# Mutational analysis of a nanobody against a DUF4286 protein

The target is a DUF4286 domain-containing protein from Cytophagales. Its binding site combines a helical surface with neighbouring β-strands.

Target sequence: MILYNITMNVDLRIEREFLRWMKDVHVPDVMNTGLPINNNVLKLLTEIDNGGATYTFQYWFQTMEDFLTYQSRYQSALQQQVADRYTNRYTSFRTLLEEV

The binder is a nanobody (VHH) of 122 residues, with the starting sequence: QVQLVESGGGMVQPGGSLRLSCAASGFPISEYFMSWVRRAPGKGPEWVSTIYGEEGKTYYADSVKGRFTISRDNAKNTLYLQMNSLKPEDTALYYCARWPDFYSSGNGKTYWGQGTQVTVSS

Here is the predicted structure of the unmutated complex.
């Protein structure tokens, strides 16, 4: 299994609205592509930076090929969905992991 | 500045071969997932092939396995797609793509070239 993990640090002033929109709109849009088989939304509890709130958005794919198909077909539009709404209100970084 | 420039497309008969090139600048291609993605008329993007890592691990869509070969020349910073046994359904605009940076802060943006047309017909 492949885990696509997106960690986002968001401006505290928008945290509540951001999390609600991510869970109600963005995460369902990602899942509705039909390529991820599961997701998790997790909050980082061990923050040492007071500059924002940190969440990880995790999407599980059965195969690398499913992940590569998702990336090629859908990622640009779905990333733009987030960027259009929250310009300059977050930073993000991505990790790609394989279950061993 | 990230730039990707595809070349090598053209018209070819079924069963023919073409080699596509993607000249990359502004980043070392060995450090990123680099892909070929195609878009046939009236259709959405279809993933074709990807190369990644120091060892150059390769992945292929089922529709092209055994016929297409992705490769790169890291010294020339150029990505290639060797396409053999071409079929009419391979007709598409072929794009080179660099995927978002992993393991560091970034904007999550995929970078695309302008595409090179491949037409397979009698």
């Amino acid at each position: 299994m492949i885990l696509y993990n997106i960690t986002m640090n968001v401006d505290l002033r928008i945290e509540r609205e951001f999390l609600r929109w991510m869970k109600d709109v963005h995460v369902p849009d990602v899942m509705n592509t039909g390529l991820p088989i599961n997701n998790n939304v997790l909050k980082l509890l061990t923050e040492i930076d007071n500059g924002g709130a940190t969440y990880t958005f995790q999407y599980w794919f059965q195969t690398m090929e499913d992940f590569l198909t998702y990336q090629s077909r859908y990622q640009s539009a779905l990333q733009q969905q987030v960027a259009d709404r929250y310009t300059n209100r977050y930073t993000s970084f991505r990790t790609l992991l394989e279950e061993v | 500045q990230v730039q990707l420039v595809e070349s090598g497309g053209g018209m070819v008969q079924p069963g023919g071969s073409l080699r596509l090139s993607c000249a990359a600048s502004g980043f070392p291609i060995s450090e990123y997932f680099m892909s070929w993605v195609r878009r046939a008329p009236g259709k959405g993007p279809e993933w074709v092939s990807t190369i990644y890592g120091e060892e150059g691990k390769t992945y292929y869509a089922d529709s092209v396995k055994g016929r297409f070969t992705i490769s790169r020349d890291n010294a020339k910073n150029t990505l290639y797609l060797q396409m053999n046994s071409l079929k009419p359904e391979d007709t598409a605009l072929y794009y080179c793509a660099r995927w978002p940076d992993f393991y560091s802060s970034g904007n999550g943006k995929t970078y695309w070239g302008q595409g090179t047309q491949v037409t397979v017909s009698s």

Residues are numbered sequentially along each chain, without an antibody numbering scheme. The helical part of the site runs from target M64 to Q79, and the strands contribute target Y4 and T91 to L96. Initially, the binder's framework and CDR2 lie against the helical part, CDR1 reaches a strand, and CDR3 spans both surfaces. All structures and outcomes here are computed predictions, not laboratory measurements.

## 1. G108I

For G108I, in CDR3, the predicted outcome is essentially no change in affinity. Isoleucine trades the glycine's backbone hydrogen bond to target Q75 for contact with target R94. Binder F102 also loses target T95 and L96, and binder N107 its bond to target Q79, so gains and losses may cancel.

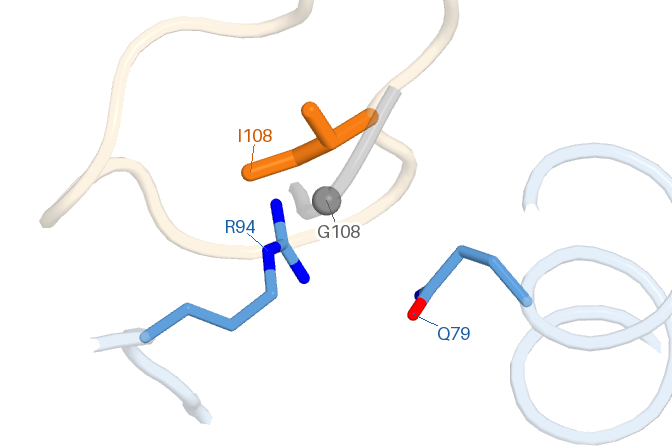
G108I beside target Q79 and R94, with the old side chain in gray, the new one in orange and target residues in blue. Here and below, any dashes link polar atoms that lie close in one sampled model; only those that persist from model to model count as bonds in the text.

## 2. W99K

The CDR3 mutation W99K is predicted to destabilize binding. Tryptophan covers target F67, L68 and Q71, whereas lysine keeps only Q71 and adds a hydrogen bond to target S72. Backbone bonds from the loop to target S92 and Q75 are also lost. A charge probably suits this largely hydrophobic patch poorly.

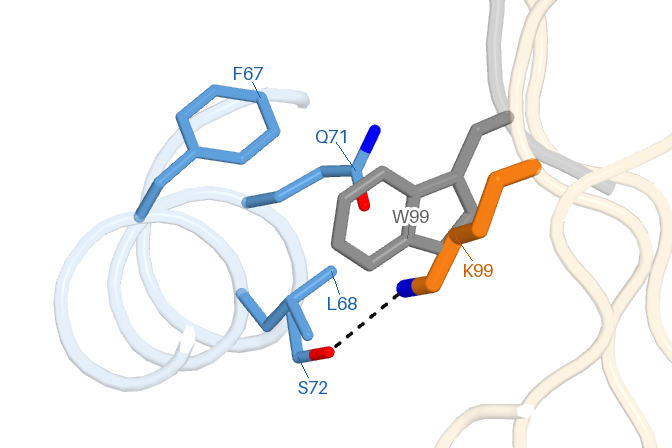
W99K with target F67, L68, Q71 and S72.

## 3. W99L

In the model, W99L seems to help binding, and it is carried forward. Leucine retains only target Q71 among the tryptophan's partners, and a backbone bond to target S92 disappears. However, binder F33 now reaches target M64, binder P45 target R73, and binder F102 target F67. A smaller side chain that remains nonpolar may let the surrounding surfaces settle closer together.

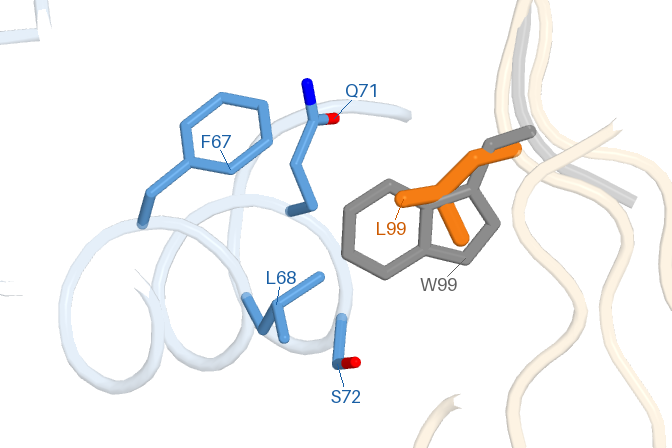
W99L with target F67, L68, Q71 and S72.

## 4. G108D

If the binder acquires G108D, the complex is expected to be about as stable as with the best design so far. Aspartate contacts target Q79 and forms a salt bridge with target R94. The benefit is perhaps offset, since binder positions 108 and 110 lose their hydrogen bonds to target Q75, and binder P45 leaves target R73.

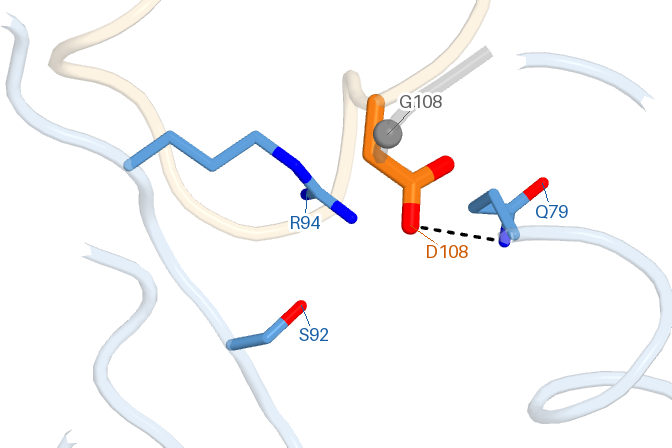
G108D with target Q79, S92 and R94.

## 5. K109N

The K109N form of the binder is predicted to grip the target about as tightly as before. This CDR3 lysine has no steady partner and asparagine only grazes target Q79, consistent with a peripheral position.

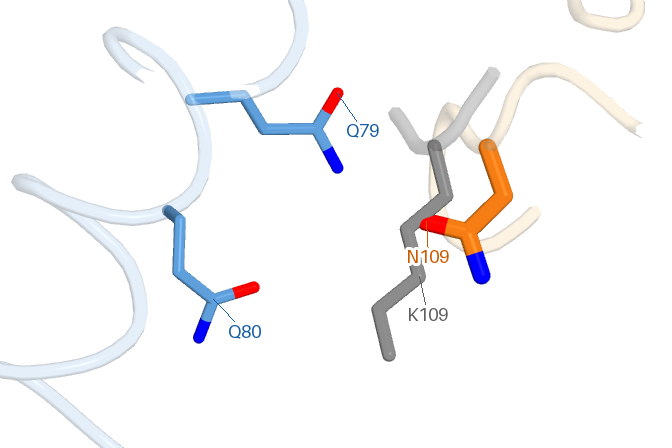
K109N with target Q79 and Q80.

## 6. T50L

For T50L, in CDR2, the prediction is a loss of affinity. Both side chains touch target L68, but with leucine present binder Y59 loses that residue and binder F33 loses target M64. The extra bulk may displace these aromatic neighbours, and new CDR3 hydrogen bonds to target S92 and Q71 apparently do not compensate.

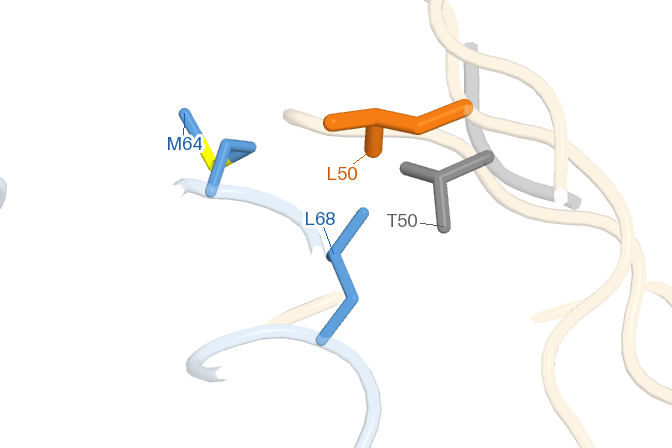
T50L with target M64 and L68.

## 7. N107T

The CDR3 mutation N107T is computed to be about neutral for binding. Either residue bonds to target Q79 through its backbone, which probably explains the tolerance, although binder T110 loses its hydrogen bond to target Q75.

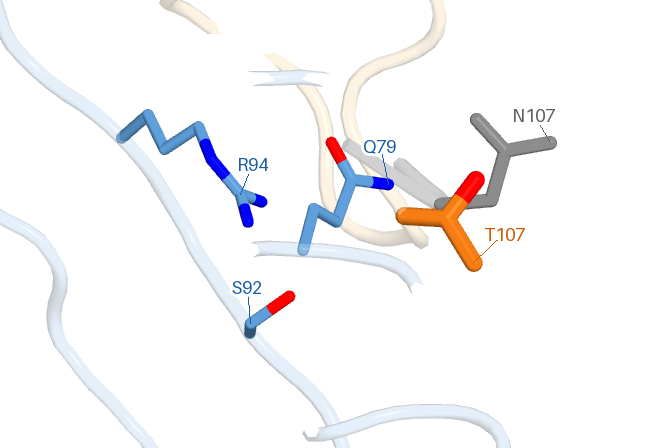
N107T with target Q79, S92 and R94.

## 8. Y103F

Y103F, also in CDR3, seems not to matter for predicted binding. Removing the hydroxyl costs a hydrogen bond to the backbone of target L96 and contact with target T95, while main-chain pairing with target R94 persists. The lost interactions therefore appear to contribute little.

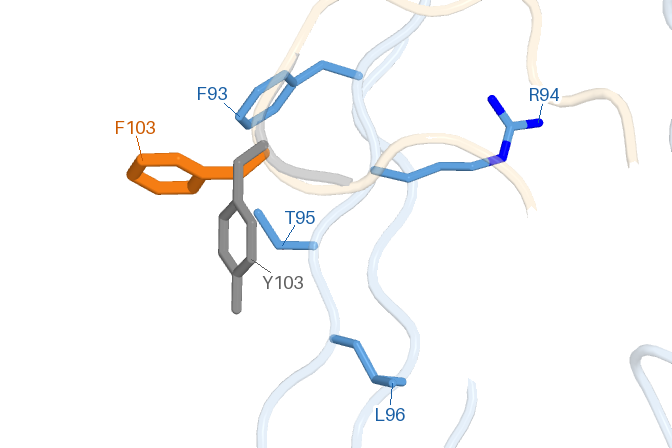
Y103F with target F93, R94, T95 and L96.

## 9. F33N

With F33N in CDR1, the complex is expected to be far less stable. Phenylalanine bridges target M64 on the helix and L96 on the strand, whereas the small, polar asparagine makes no lasting contact. Binder Y52 picks up target M64, but CDR3 loses its hydrogen bonds to target Q75. The ring seems to be a hydrophobic anchor joining the two parts of the site.

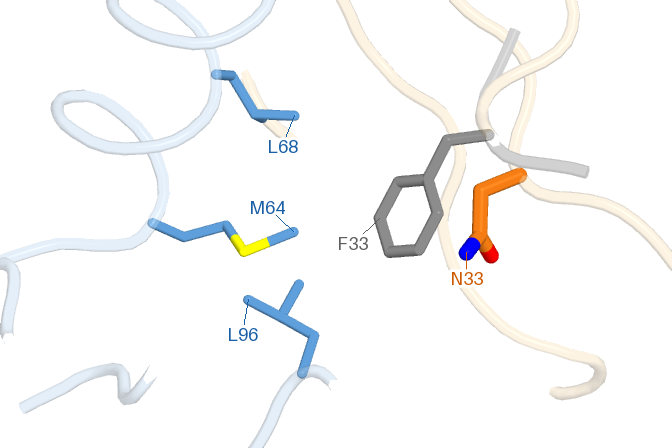
F33N with target M64, L68 and L96.

## 10. Y103G

The Y103G form is predicted to grip the target more tightly, making W99L/Y103G the best design so far. Glycine preserves main-chain pairing with target R94 and gives up the tyrosine's interactions with target T95 and L96. The contacts alone do not explain the gain, though glycine's conformational freedom may ease the loop against the strand.

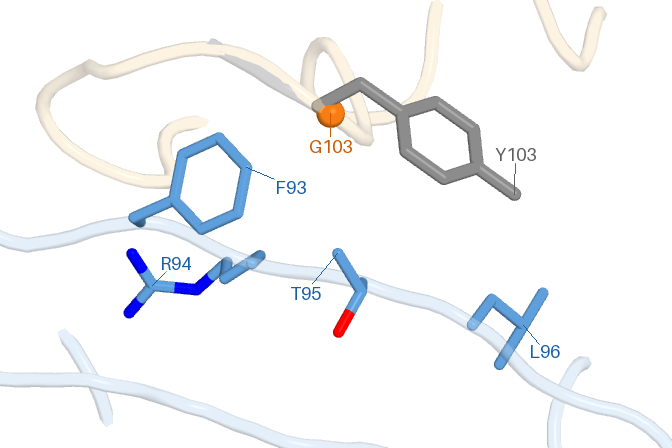
Y103G with target F93, R94, T95 and L96.

## 11. T110H

T110H, late in CDR3, brings a predicted loss of affinity. Threonine at this stage only brushes target Q71, Q75 and S76, while histidine lies against both glutamines and hydrogen-bonds to them. Binder G106, however, loses a bond to target S92, suggesting that accommodating the ring disturbs the loop's fit along the strand.

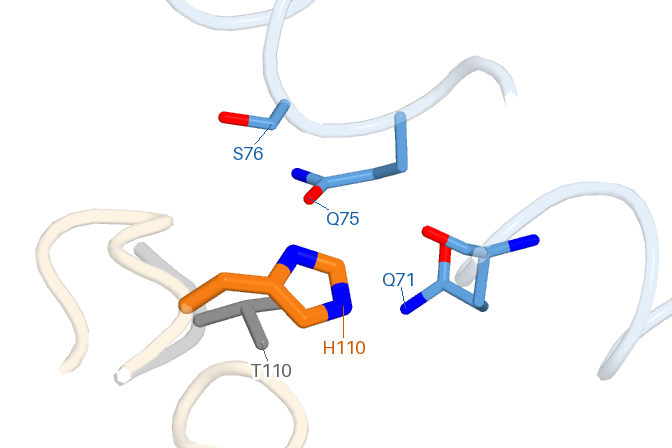
T110H with target Q71, Q75 and S76.

## 12. F102Q

The CDR3 mutation F102Q is modelled as destabilizing for binding. Phenylalanine nestles among target Y4, F67, R94, T95 and L96, of which glutamine keeps only L96. Binder L99 also leaves target Q71, and binder G106 loses a bond to target S92. A flexible amide is probably a poor filler for this partly aromatic pocket.

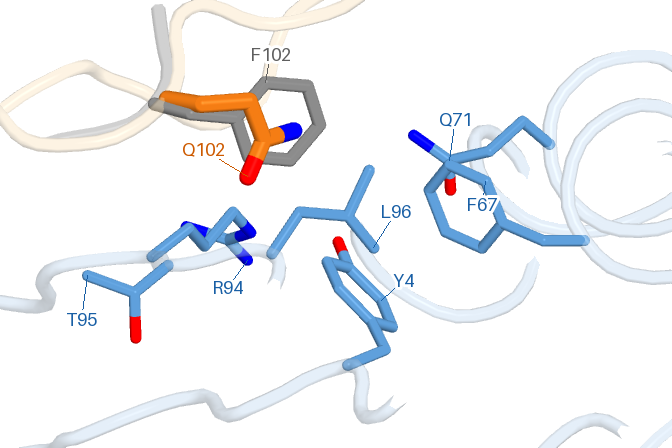
F102Q with target Y4, F67, Q71, R94, T95 and L96.

## 13. N107W

N107W seems to hurt binding in the model. The backbone bond to target Q79 gives way to tryptophan contacts with target T91, S92 and F93, and the flanking binder glycines lose bonds to target S92 and Q75. Since threonine is tolerated here, the likely problem is a bulky ring that repositions the loop.

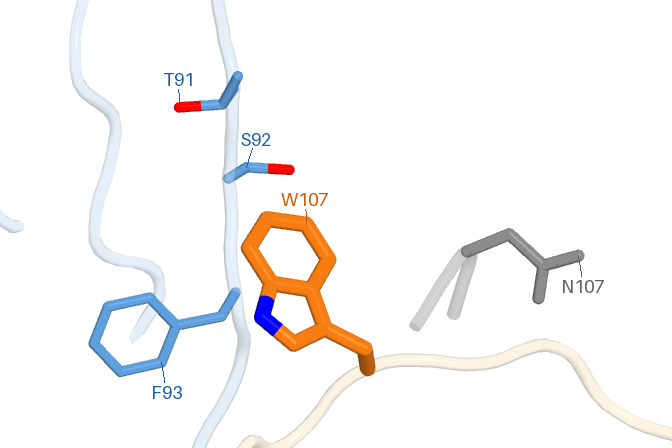
N107W with target T91, S92 and F93, the old binder superimposed on the new pose.

## 14. L99I/F102L

If the binder acquires L99I/F102L, the complex is predicted to be less stable. Isoleucine maintains the contact with target Q71, but leucine at 102 holds only target R94 and L96, losing Y4, F67 and T95. An underfilled pocket is a plausible cause, although the effects of the two mutations cannot be separated.

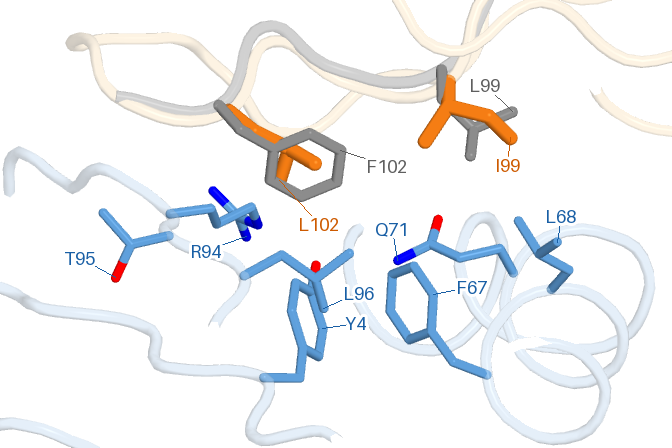
L99I/F102L with target Y4, F67, L68, Q71, R94, T95 and L96.

## 15. F102Y/N107D

The F102Y/N107D form is expected to hold the target about as tightly as the best design so far. Tyrosine stays against target Y4, F67 and L96, and exchanges contact with target R94 and T95 for a hydrogen bond to target Q71. Aspartate preserves the backbone bond to target Q79. Elsewhere, the loop gains contacts with target Q71 and loses a bond to target S92. Retaining an aromatic ring may be what makes the pair acceptable.

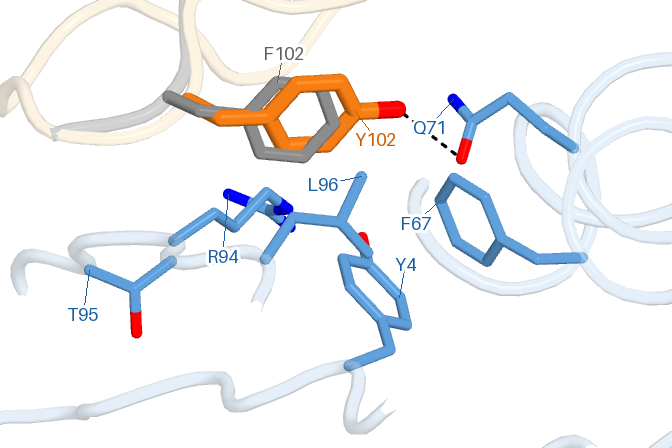
F102Y with target Y4, F67, Q71, R94, T95 and L96.

## 16. S104R/G106S

For S104R/G106S, in CDR3, the predicted outcome is a gain of affinity, and both mutations are kept. Arginine skims target F93 and R94, as serine did, and also S92, while the new serine at 106 retains the glycine's backbone bonds to target S92. The firmer additions lie elsewhere: binder S105 bonds to the backbone of target S92, and binder W47 reaches target T69. The pair may improve how the binder sits, but neither mutation can be credited alone.

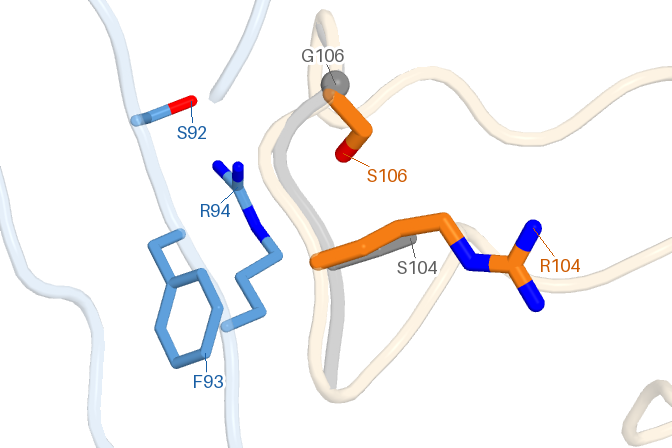
S104R/G106S with target S92, F93 and R94.

## 17. R104I

R104I is predicted to destabilize binding. Isoleucine replaces the arginine's glancing contacts with closer packing against target F93, and binder S106 gains interactions with target R94. Yet binder S105 loses its bond to target S92, while binder V37 and L99 leave target S72 and Q71, respectively. Local packing on the strand may come at the expense of the fit on the helix.

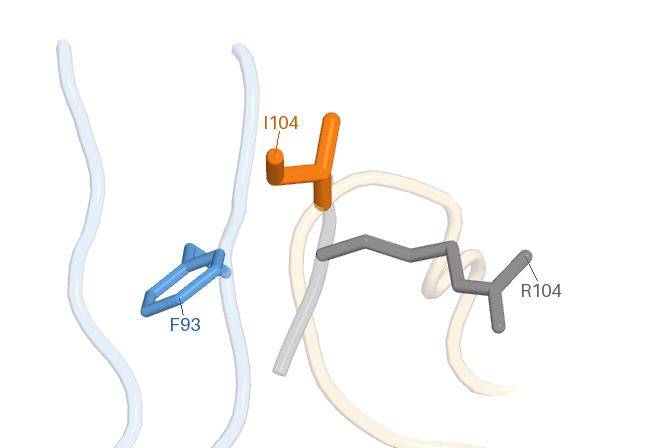
R104I with target F93.

## The resulting design and what the target favors

The best design overall carries W99L/Y103G/S104R/G106S. It is predicted to bind far better than the starting nanobody, and its interface is modelled with confidence.

Final sequence: QVQLVESGGGMVQPGGSLRLSCAASGFPISEYFMSWVRRAPGKGPEWVSTIYGEEGKTYYADSVKGRFTISRDNAKNTLYLQMNSLKPEDTALYYCARLPDFGRSSNGKTYWGQGTQVTVSS

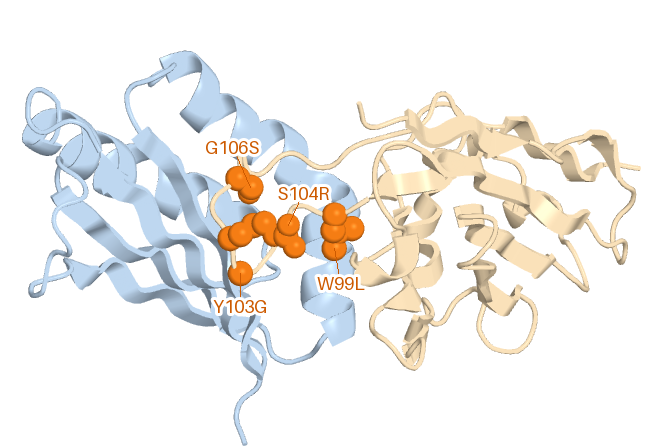
The final complex, with the target in pale blue, the binder in pale orange and the side chains that differ from the start as orange spheres.

The predictions favor aromatic anchors at binder positions 33 and 102, the first bridging target M64 and L96 and the second filling the pocket beside target Y4 and L96. Phenylalanine serves at both, and tyrosine is tolerated at 102 alongside N107D. On the helical surface, moderate size is preferred: leucine over tryptophan or lysine at binder position 99, and threonine over leucine at 50. Binder V37, P45, W47, Y59 and W112 also line this surface, although their preferences are untested.

Along the strand, the predictions favor a CDR3 whose backbone pairs with target S92 and R94, with glycine at binder position 103 and arginine at 104 together with serine at 106. Binder positions 107 to 109 accept several substitutions without benefit. The changes to avoid are polar amides in place of the aromatic anchors, a large ring at 107 or 110, and isoleucine at 104. Added local contact tends not to improve predicted binding when it costs interactions elsewhere in the interface.